# Mutating a minibinder against DinB

The target was the damage-inducible protein DinB from Bacteroidota.

Target sequence: MKDFLLQYIRYNDWANKRIAKFILDNCSAEQIDKEIKSSFPSLKKTLLHIWGAESIWLQRLKGDSPEVWKGSTFSGSIDELCKEISQTNQDYIDFAESCGEAFLLSPFSYKNLEGKEFSNSRADAILHCVNHSSFHRGQLITILRQLDFTQLFSTDYIAYCRER

Starting minibinder: MTERERKIARLSRILKGMAAADADPDNPDVLDIFLDAVGRLSSEDSDGVLERELPNFSPSAQRALRRQARAVQEALAR

Predicted starting complex, target first:
């Protein structure tokens, strides 16, 4: 079970890196900030949302319960954001590698932003986090198509499995 | 309706919808929509909307939403 969780975390890192590389290599500053109708109003805001959620769940898994959603207060460049995403994903890998299987399958407690206490298995929190990021990566692909990019890439889980 | 009035109305509708749905302020999708609306207004205008709409929430939800809104307002002031 631990090996599958690590594989999914590594998939998440791979998918985020592919999106980040495409954006950095192909998008202008104007395109990155352009207002486009979606759940969040731009490429950068959608990436910030992904990063914020990954960051908060990792902090909770490590025993910290943040009180502020940092996804909305970030003021750095797209290059700085992509570096933060890559570092957060590496920290996820390092955390999971350091854990025993029984520990990853067992429950942990955390507080939400309101201060209410919840308990979930660590495995479910990891699965939730990767699934949440995958959902919003689909939105990023749609935004890129609306910016008239037609030569895109795959973030399919099976594509990752074929490459590794 | 002016651009300012539209932004005020949007934040008000978001908060009314959150209160009616008993939305969890920890839901990052809902939270980010709320905070985007806060960030598009002056602190004076957003505080005015919060003063009117937050009483519809539990005390702990009010504190959490005010904390997040303040963090956005302070980040934009820098």
């Amino acid at each position: 079970m631990k090996d599958f969780l690590l594989q999914y975390i590594r998939y998440n890192d791979w998918a985020n890196k592919r999106i980040a590389k495409f954006i950095l290599d192909n998008c202008s500053a104007e395109q990155i900030d352009k207002e486009i109708k979606s759940s969040f109003p731009s490429l950068k805001k959608t990436l910030l949302h992904i990063w914020g959620a990954e960051s908060i769940w990792l902090q909770r898994l490590k025993g910290d319960s943040p009180e502020v959603w940092k996804g909305s207060t970030f003021s750095g460049s797209i290059d700085e954001l992509c570096k933060e995403i890559s570092q957060t994903n590496q920290d996820y890998i390092d955390f999971a590698e350091s854990c025993g299987e029984a520990f990853l399958l067992s429950p942990f407690s955390y507080k939400n932003l309101e201060g209410k206490e919840f308990s979930n298995s660590r495995a479910d929190a990891i699965l939730h986090c990767v699934n949440h990021s995958s959902f919003h990566r689909g939105q990023l692909i749609t935004i890129l198509r609306q910016l008239d990019f037609t030569q895109l890439f795959s973030t399919d889980y099976i594509a990752y499995c074929r490459e590794r | 309706m002016t651009e300012r009035e539209r932004k005020i109305a949007r934040l008000s509708r978001i908060l009314k919808g959150m209160a009616a749905a008993d939305a969890d302020p920890d839901n990052p999708d809902v939270l980010d929509i709320f905070l985007d609306a806060v960030g598009r207004l002056s602190s004076e205008d957003s505080d005015g909307v919060l003063e009117r709409e937050l009483p519809n929430f539990s005390p702990s939800a009010q504190r959490a939403l005010r904390r997040q809104a303040r963090a956005v307002q302070e980040a934009l002031a820098r």

Every structure and binding outcome here is a computed prediction, and none comes from an assay.

## Around the target's W69 and R60

Trial 1 made three mutations in the binder: D to P at position 24, D to Q at 32 and V to I at 72. The variant was predicted to grip the target less firmly than the baseline, the best design so far, and could not be placed on it reliably. The binder's loop residue D24 had sat near the target's like-charged E114, and its V72 had touched the target's S72. Its D32, in helix 2, had packed against the target's F40, H49 and W69 and hydrogen-bonded to the last two. Losing that carboxylate may have mattered, but no mutation was isolated.

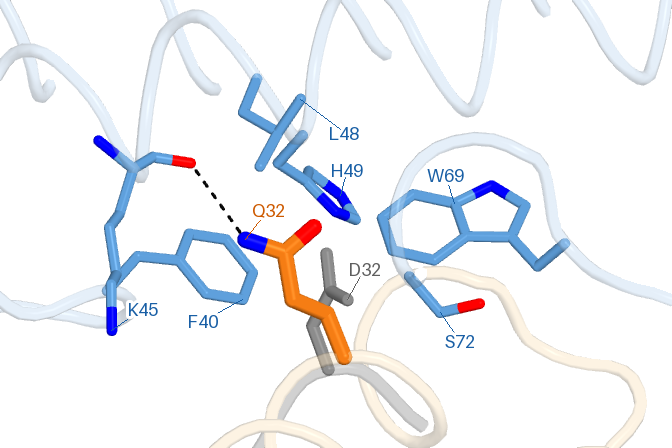
D to Q at binder position 32 near the target's F40, H49 and W69, with the old side chain gray, the new one orange and target residues blue. Dashes in these pictures mark polar contacts in a single prediction; the text counts only contacts that most of the models share.

Trial 2 changed D to E at position 26. By the model's reckoning, this was a far weaker binder than the baseline, with no dependable pose. From its loop, D26 had formed a salt bridge with the target's R60, touched N112 and hydrogen-bonded to the backbone of L113. Glutamate keeps the charge but adds a carbon, so these contacts probably depended on exact reach.

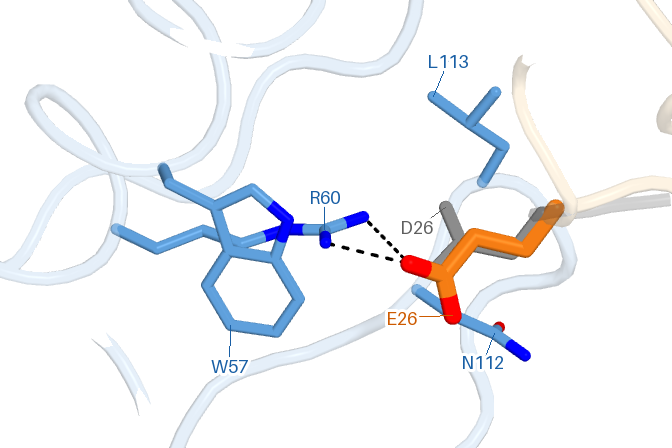
D to E at binder position 26, with the target's R60, N112 and L113.

Trial 3 combined D to A at position 32, I to K at 33 and Q to F at 68. I read the prediction as a large loss for binding, and the pose was uncertain. Alanine could not make D32's hydrogen bonds, nor phenylalanine those from Q68, in helix 4, to the backbone of the target's E67 and W69. The binder's I33 had only grazed the target's S39 and F40. Any of the three could have contributed.

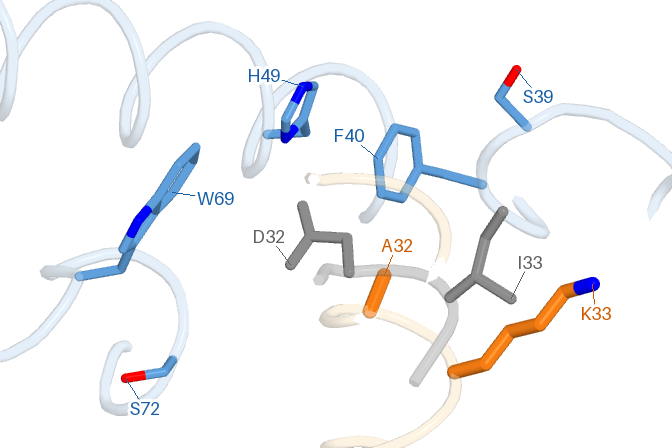
D to A at binder position 32 and I to K at 33, with the target's S39, F40, H49 and W69.

Trial 4 changed only D to V at position 32. All told, the variant was predicted to bind more weakly, again without a reliable pose. Valine could offer packing but no side-chain hydrogen bonds to the target's H49 and W69. Despite its aromatic surroundings, this position seemed to need a polar group.

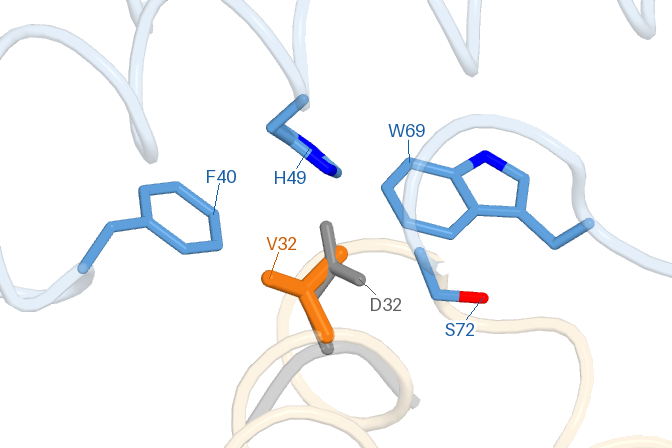
D to V at binder position 32, with the target's F40, H49 and W69.

Trial 5 introduced L to F at position 31, D to T at 36 and A to S at 71. With these, the complex was expected to be much less stable, and its arrangement was unresolved. The binder's L31 had rested on the target's W69, and its A71 on the target's V68. Threonine gave up the charge behind D36's salt bridge to the target's K45, though that cost could not be separated from the others.

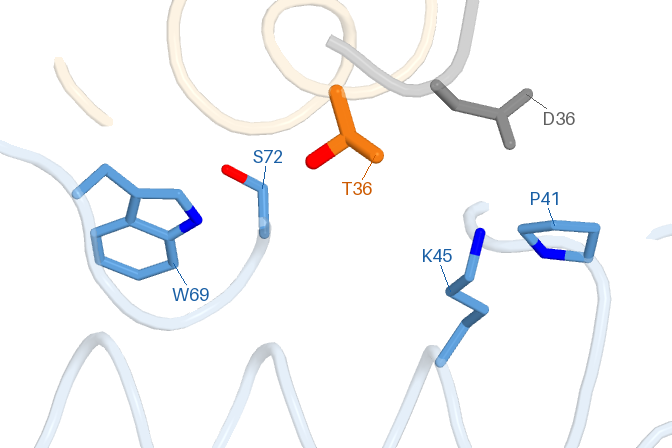
D to T at binder position 36, overlaid on the baseline pose near the target's K45.

Trial 6 changed D to L at position 26, A to Y at 64 and Q to M at 68. This yielded a binder predicted to grip far less firmly, with no trustworthy placement. Leucine could not pair with the target's R60, and methionine was a poor substitute for Q68's hydrogen-bonding amide. Tyrosine also added bulk where the binder's small A64 had met the target's E114. Each was a plausible cause.

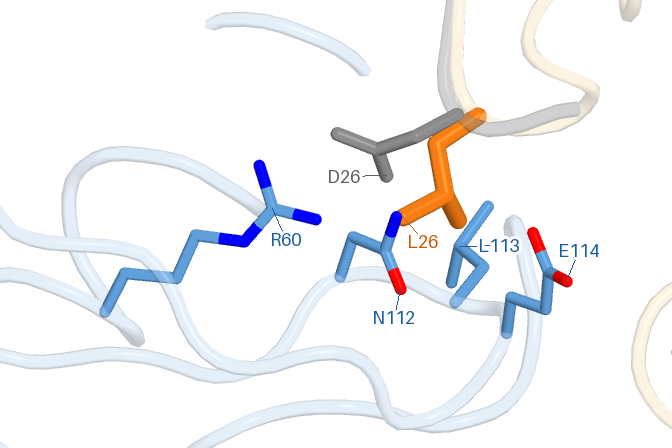
D to L at binder position 26, overlaid on the baseline pose near the target's R60, N112 and L113.

Trial 7 tested L to F at position 31 alone. The model rated it a far weaker binder and settled on no clear pose. Leucine had packed on the target's W69, and a rigid, wider ring probably did not fit the same space. This mutation alone could have accounted for trial 5.

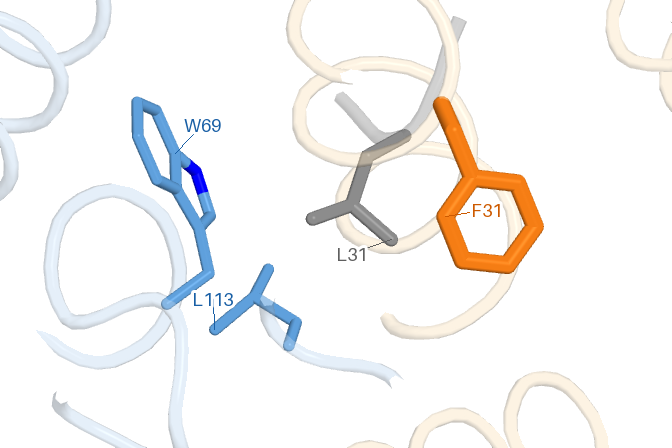
L to F at binder position 31, overlaid on the baseline pose beside the target's W69 and L113.

## Binder helix 2 and helix 4

Trial 8 changed P to F at position 28, near the start of helix 2. As I see it, this was a large predicted gain for binding, and it became the baseline. Proline had touched the target's H49 and W69. Phenylalanine traded the H49 contact for A53, I56 and L113 while keeping W69, and the binder's D24 gained a hydrogen bond to the target's N112. The ring apparently filled a hydrophobic pocket that proline had left largely empty. Unlike position 31, this one seemed to have room.

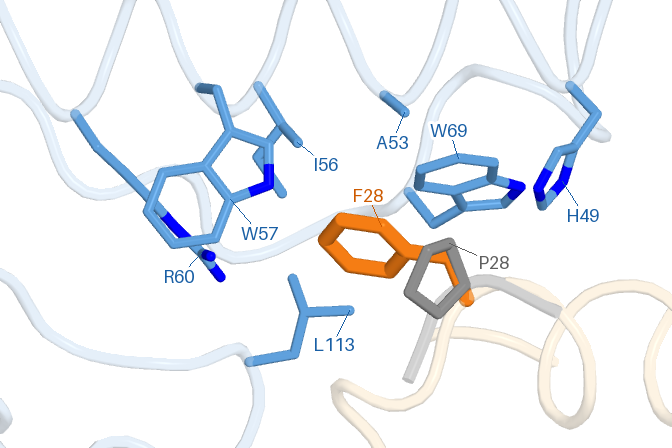
P to F at binder position 28, among the target's H49, A53, I56, W69 and L113.

Trial 9 made I to H at position 33, S to I at 58 and Q to R at 68. Overall, predicted binding was much weaker, and no pose was convincing. The binder's I33 had only brushed the target's S39. Isoleucine could not keep S58's hydrogen bond to the target's E114, and arginine may have been too long to reproduce Q68's bonds to the target backbone. Their separate effects remained unknown.

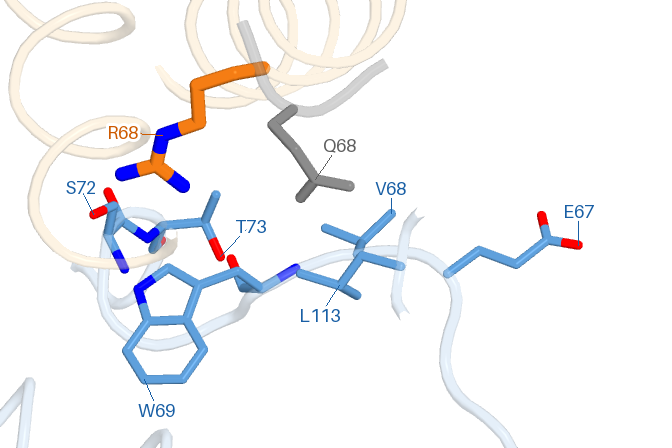
Q to R at binder position 68, overlaid on the baseline pose near the target's E67, V68 and W69.

Trial 10 combined F to Y at position 28, D to N at 29 and Q to R at 68. The resulting complex was expected to be far less stable and could not be modelled with confidence. Tyrosine added a hydroxyl to the ring that had occupied the hydrophobic pocket. Asparagine removed the charge from D29, which had packed on the target's F40 and hydrogen-bonded to its H49 and H136. Both changes were chemically small, but with arginine also present, neither could be singled out.

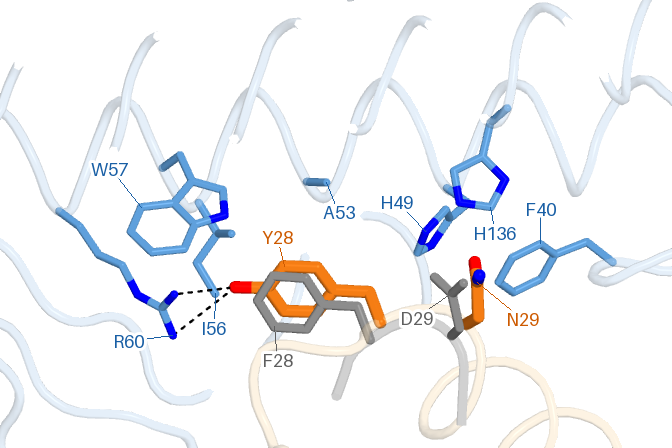
F to Y at binder position 28 and D to N at 29, with the target's F40, H49, A53, I56 and H136.

## Near the target's E114 and E35

Trial 11 changed S to N at position 58, in a loop. The variant was predicted to grip about as firmly as the baseline and was not kept. Serine had hydrogen-bonded to the target's E114, whereas asparagine made only a glancing contact. That bond therefore seemed dispensable.

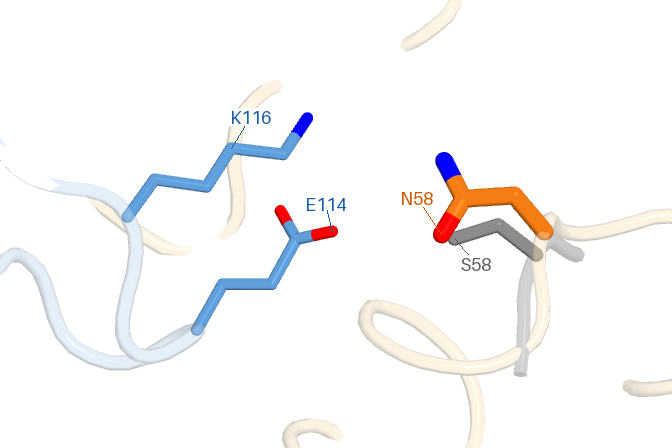
S to N at binder position 58, with the target's E114 and K116.

Trial 12 made P to L at position 25, N to D at 27 and Q to M at 73. The model judged it about as good a binder as the baseline, which stayed in place. Leucine packed on the target's E114 as proline had, and the other two positions made no lasting contact. The binder's L35 gained packing on the target's W69, while its D24 lost both the bond to the target's N112 and its unfavorable closeness to E114. These shifts may have cancelled out.

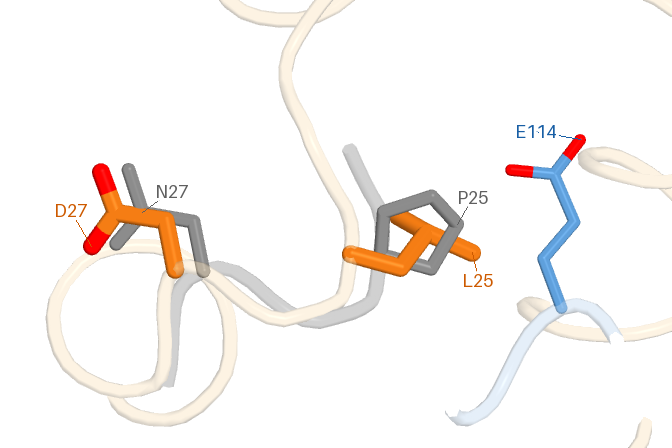
P to L at binder position 25 and N to D at 27, with the target's E114.

Trial 13 changed R to Y at position 40, in helix 2. To my eye the prediction was a large loss for binding, with the pose left in doubt. Arginine had formed a salt bridge with the target's E35 while lying near its like-charged K45. Neutral tyrosine could offer neither interaction, which suggested that the bridge outweighed the repulsion.

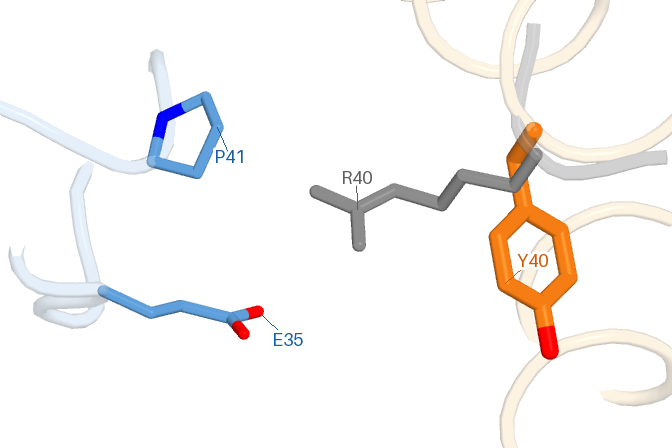
R to Y at binder position 40, with the target's E35 and P41.

## The rim of the interface

Trial 14 combined P to F at position 25, V to A at 30 and E to H at 53. Taken together, they were predicted to strengthen binding, and all three entered the baseline. Phenylalanine reached the target's L113 as well as E114, which leucine had not done in trial 12. Positions 30 and 53 made no regular target contact before or after. The binder's L35 and D24 shifted as in trial 12, and its D26 lost contact with the target's N112. The broader packing at position 25 was a plausible explanation, but it was not tested alone.

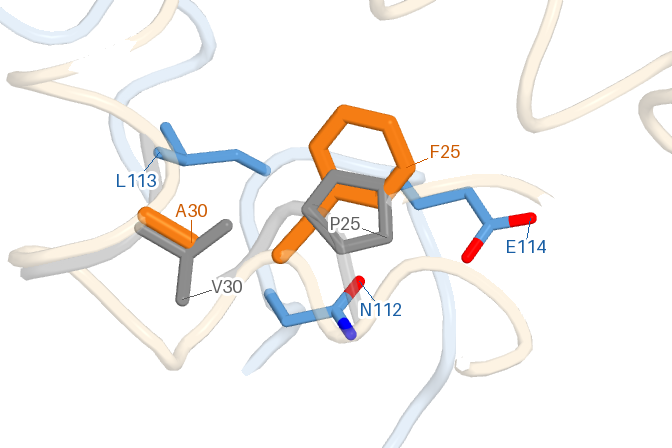
P to F at binder position 25 and V to A at 30, with the target's N112, L113 and E114.

Trial 15 made A to F at position 23, S to V at 43 and Q to W at 73. With these added, the complex was expected to be more stable, and the variant became the baseline. None of the new residues touched the target consistently, although the binder's A23 had skimmed the target's E114. The binder's R67 exchanged a salt bridge with the target's E67 for a bond to its backbone, and the binder's V72 left the target's S72. The contacts did not explain the gain.

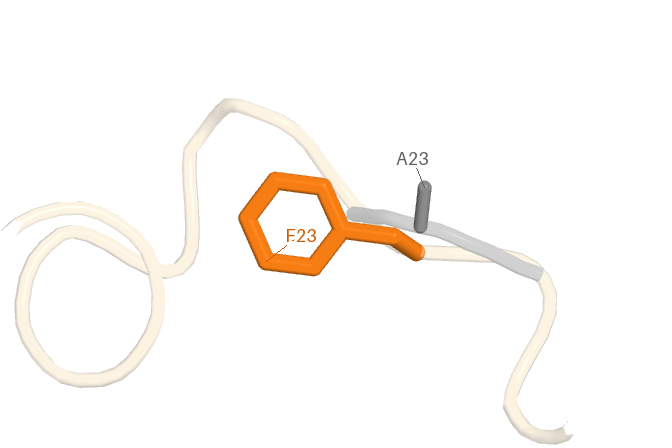
A to F at binder position 23, with no target residue close enough to draw.

## What this target wants from a binder

The best design carried the mutations from trials 8, 14 and 15. It had a confidently modelled interface and was predicted to bind far better than the starting design.

Final minibinder: MTERERKIARLSRILKGMAAADFDFDNFDALDIFLDAVGRLSVEDSDGVLERHLPNFSPSAQRALRRQARAVWEALAR

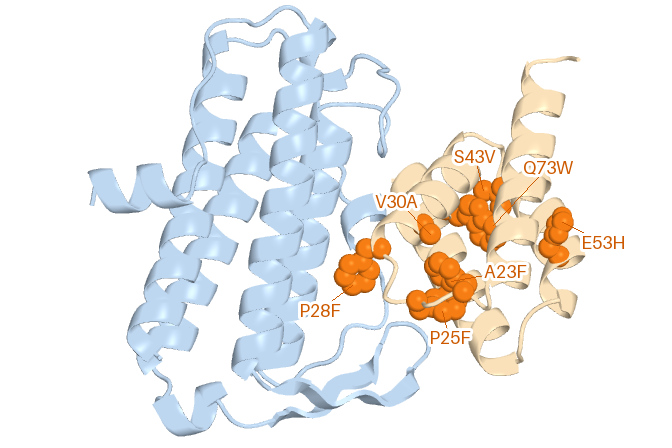
The final complex, with the target pale blue, the binder pale orange and side chains that differ from the start as orange spheres.

The predictions favored a large hydrophobic ring at binder position 28, against the target's A53, I56 and W69. Phenylalanine at 25, over the target's L113 and E114, had more tentative support.

Around these, they favored keeping the binder's D26 for the target's R60, D32 for H49 and W69, R40 for E35, and L31 against W69. The binder's D29, D36 and Q68 also looked worth keeping, for the target's histidines, K45 and backbone respectively, though they were only changed in combinations.

The predictions argued against a longer acid at binder position 26, phenylalanine at 31, and giving up the charged side chains at 32 or 40. Added bulk appeared to pay where nonpolar target surface lay unused, while most existing polar contacts were best left intact.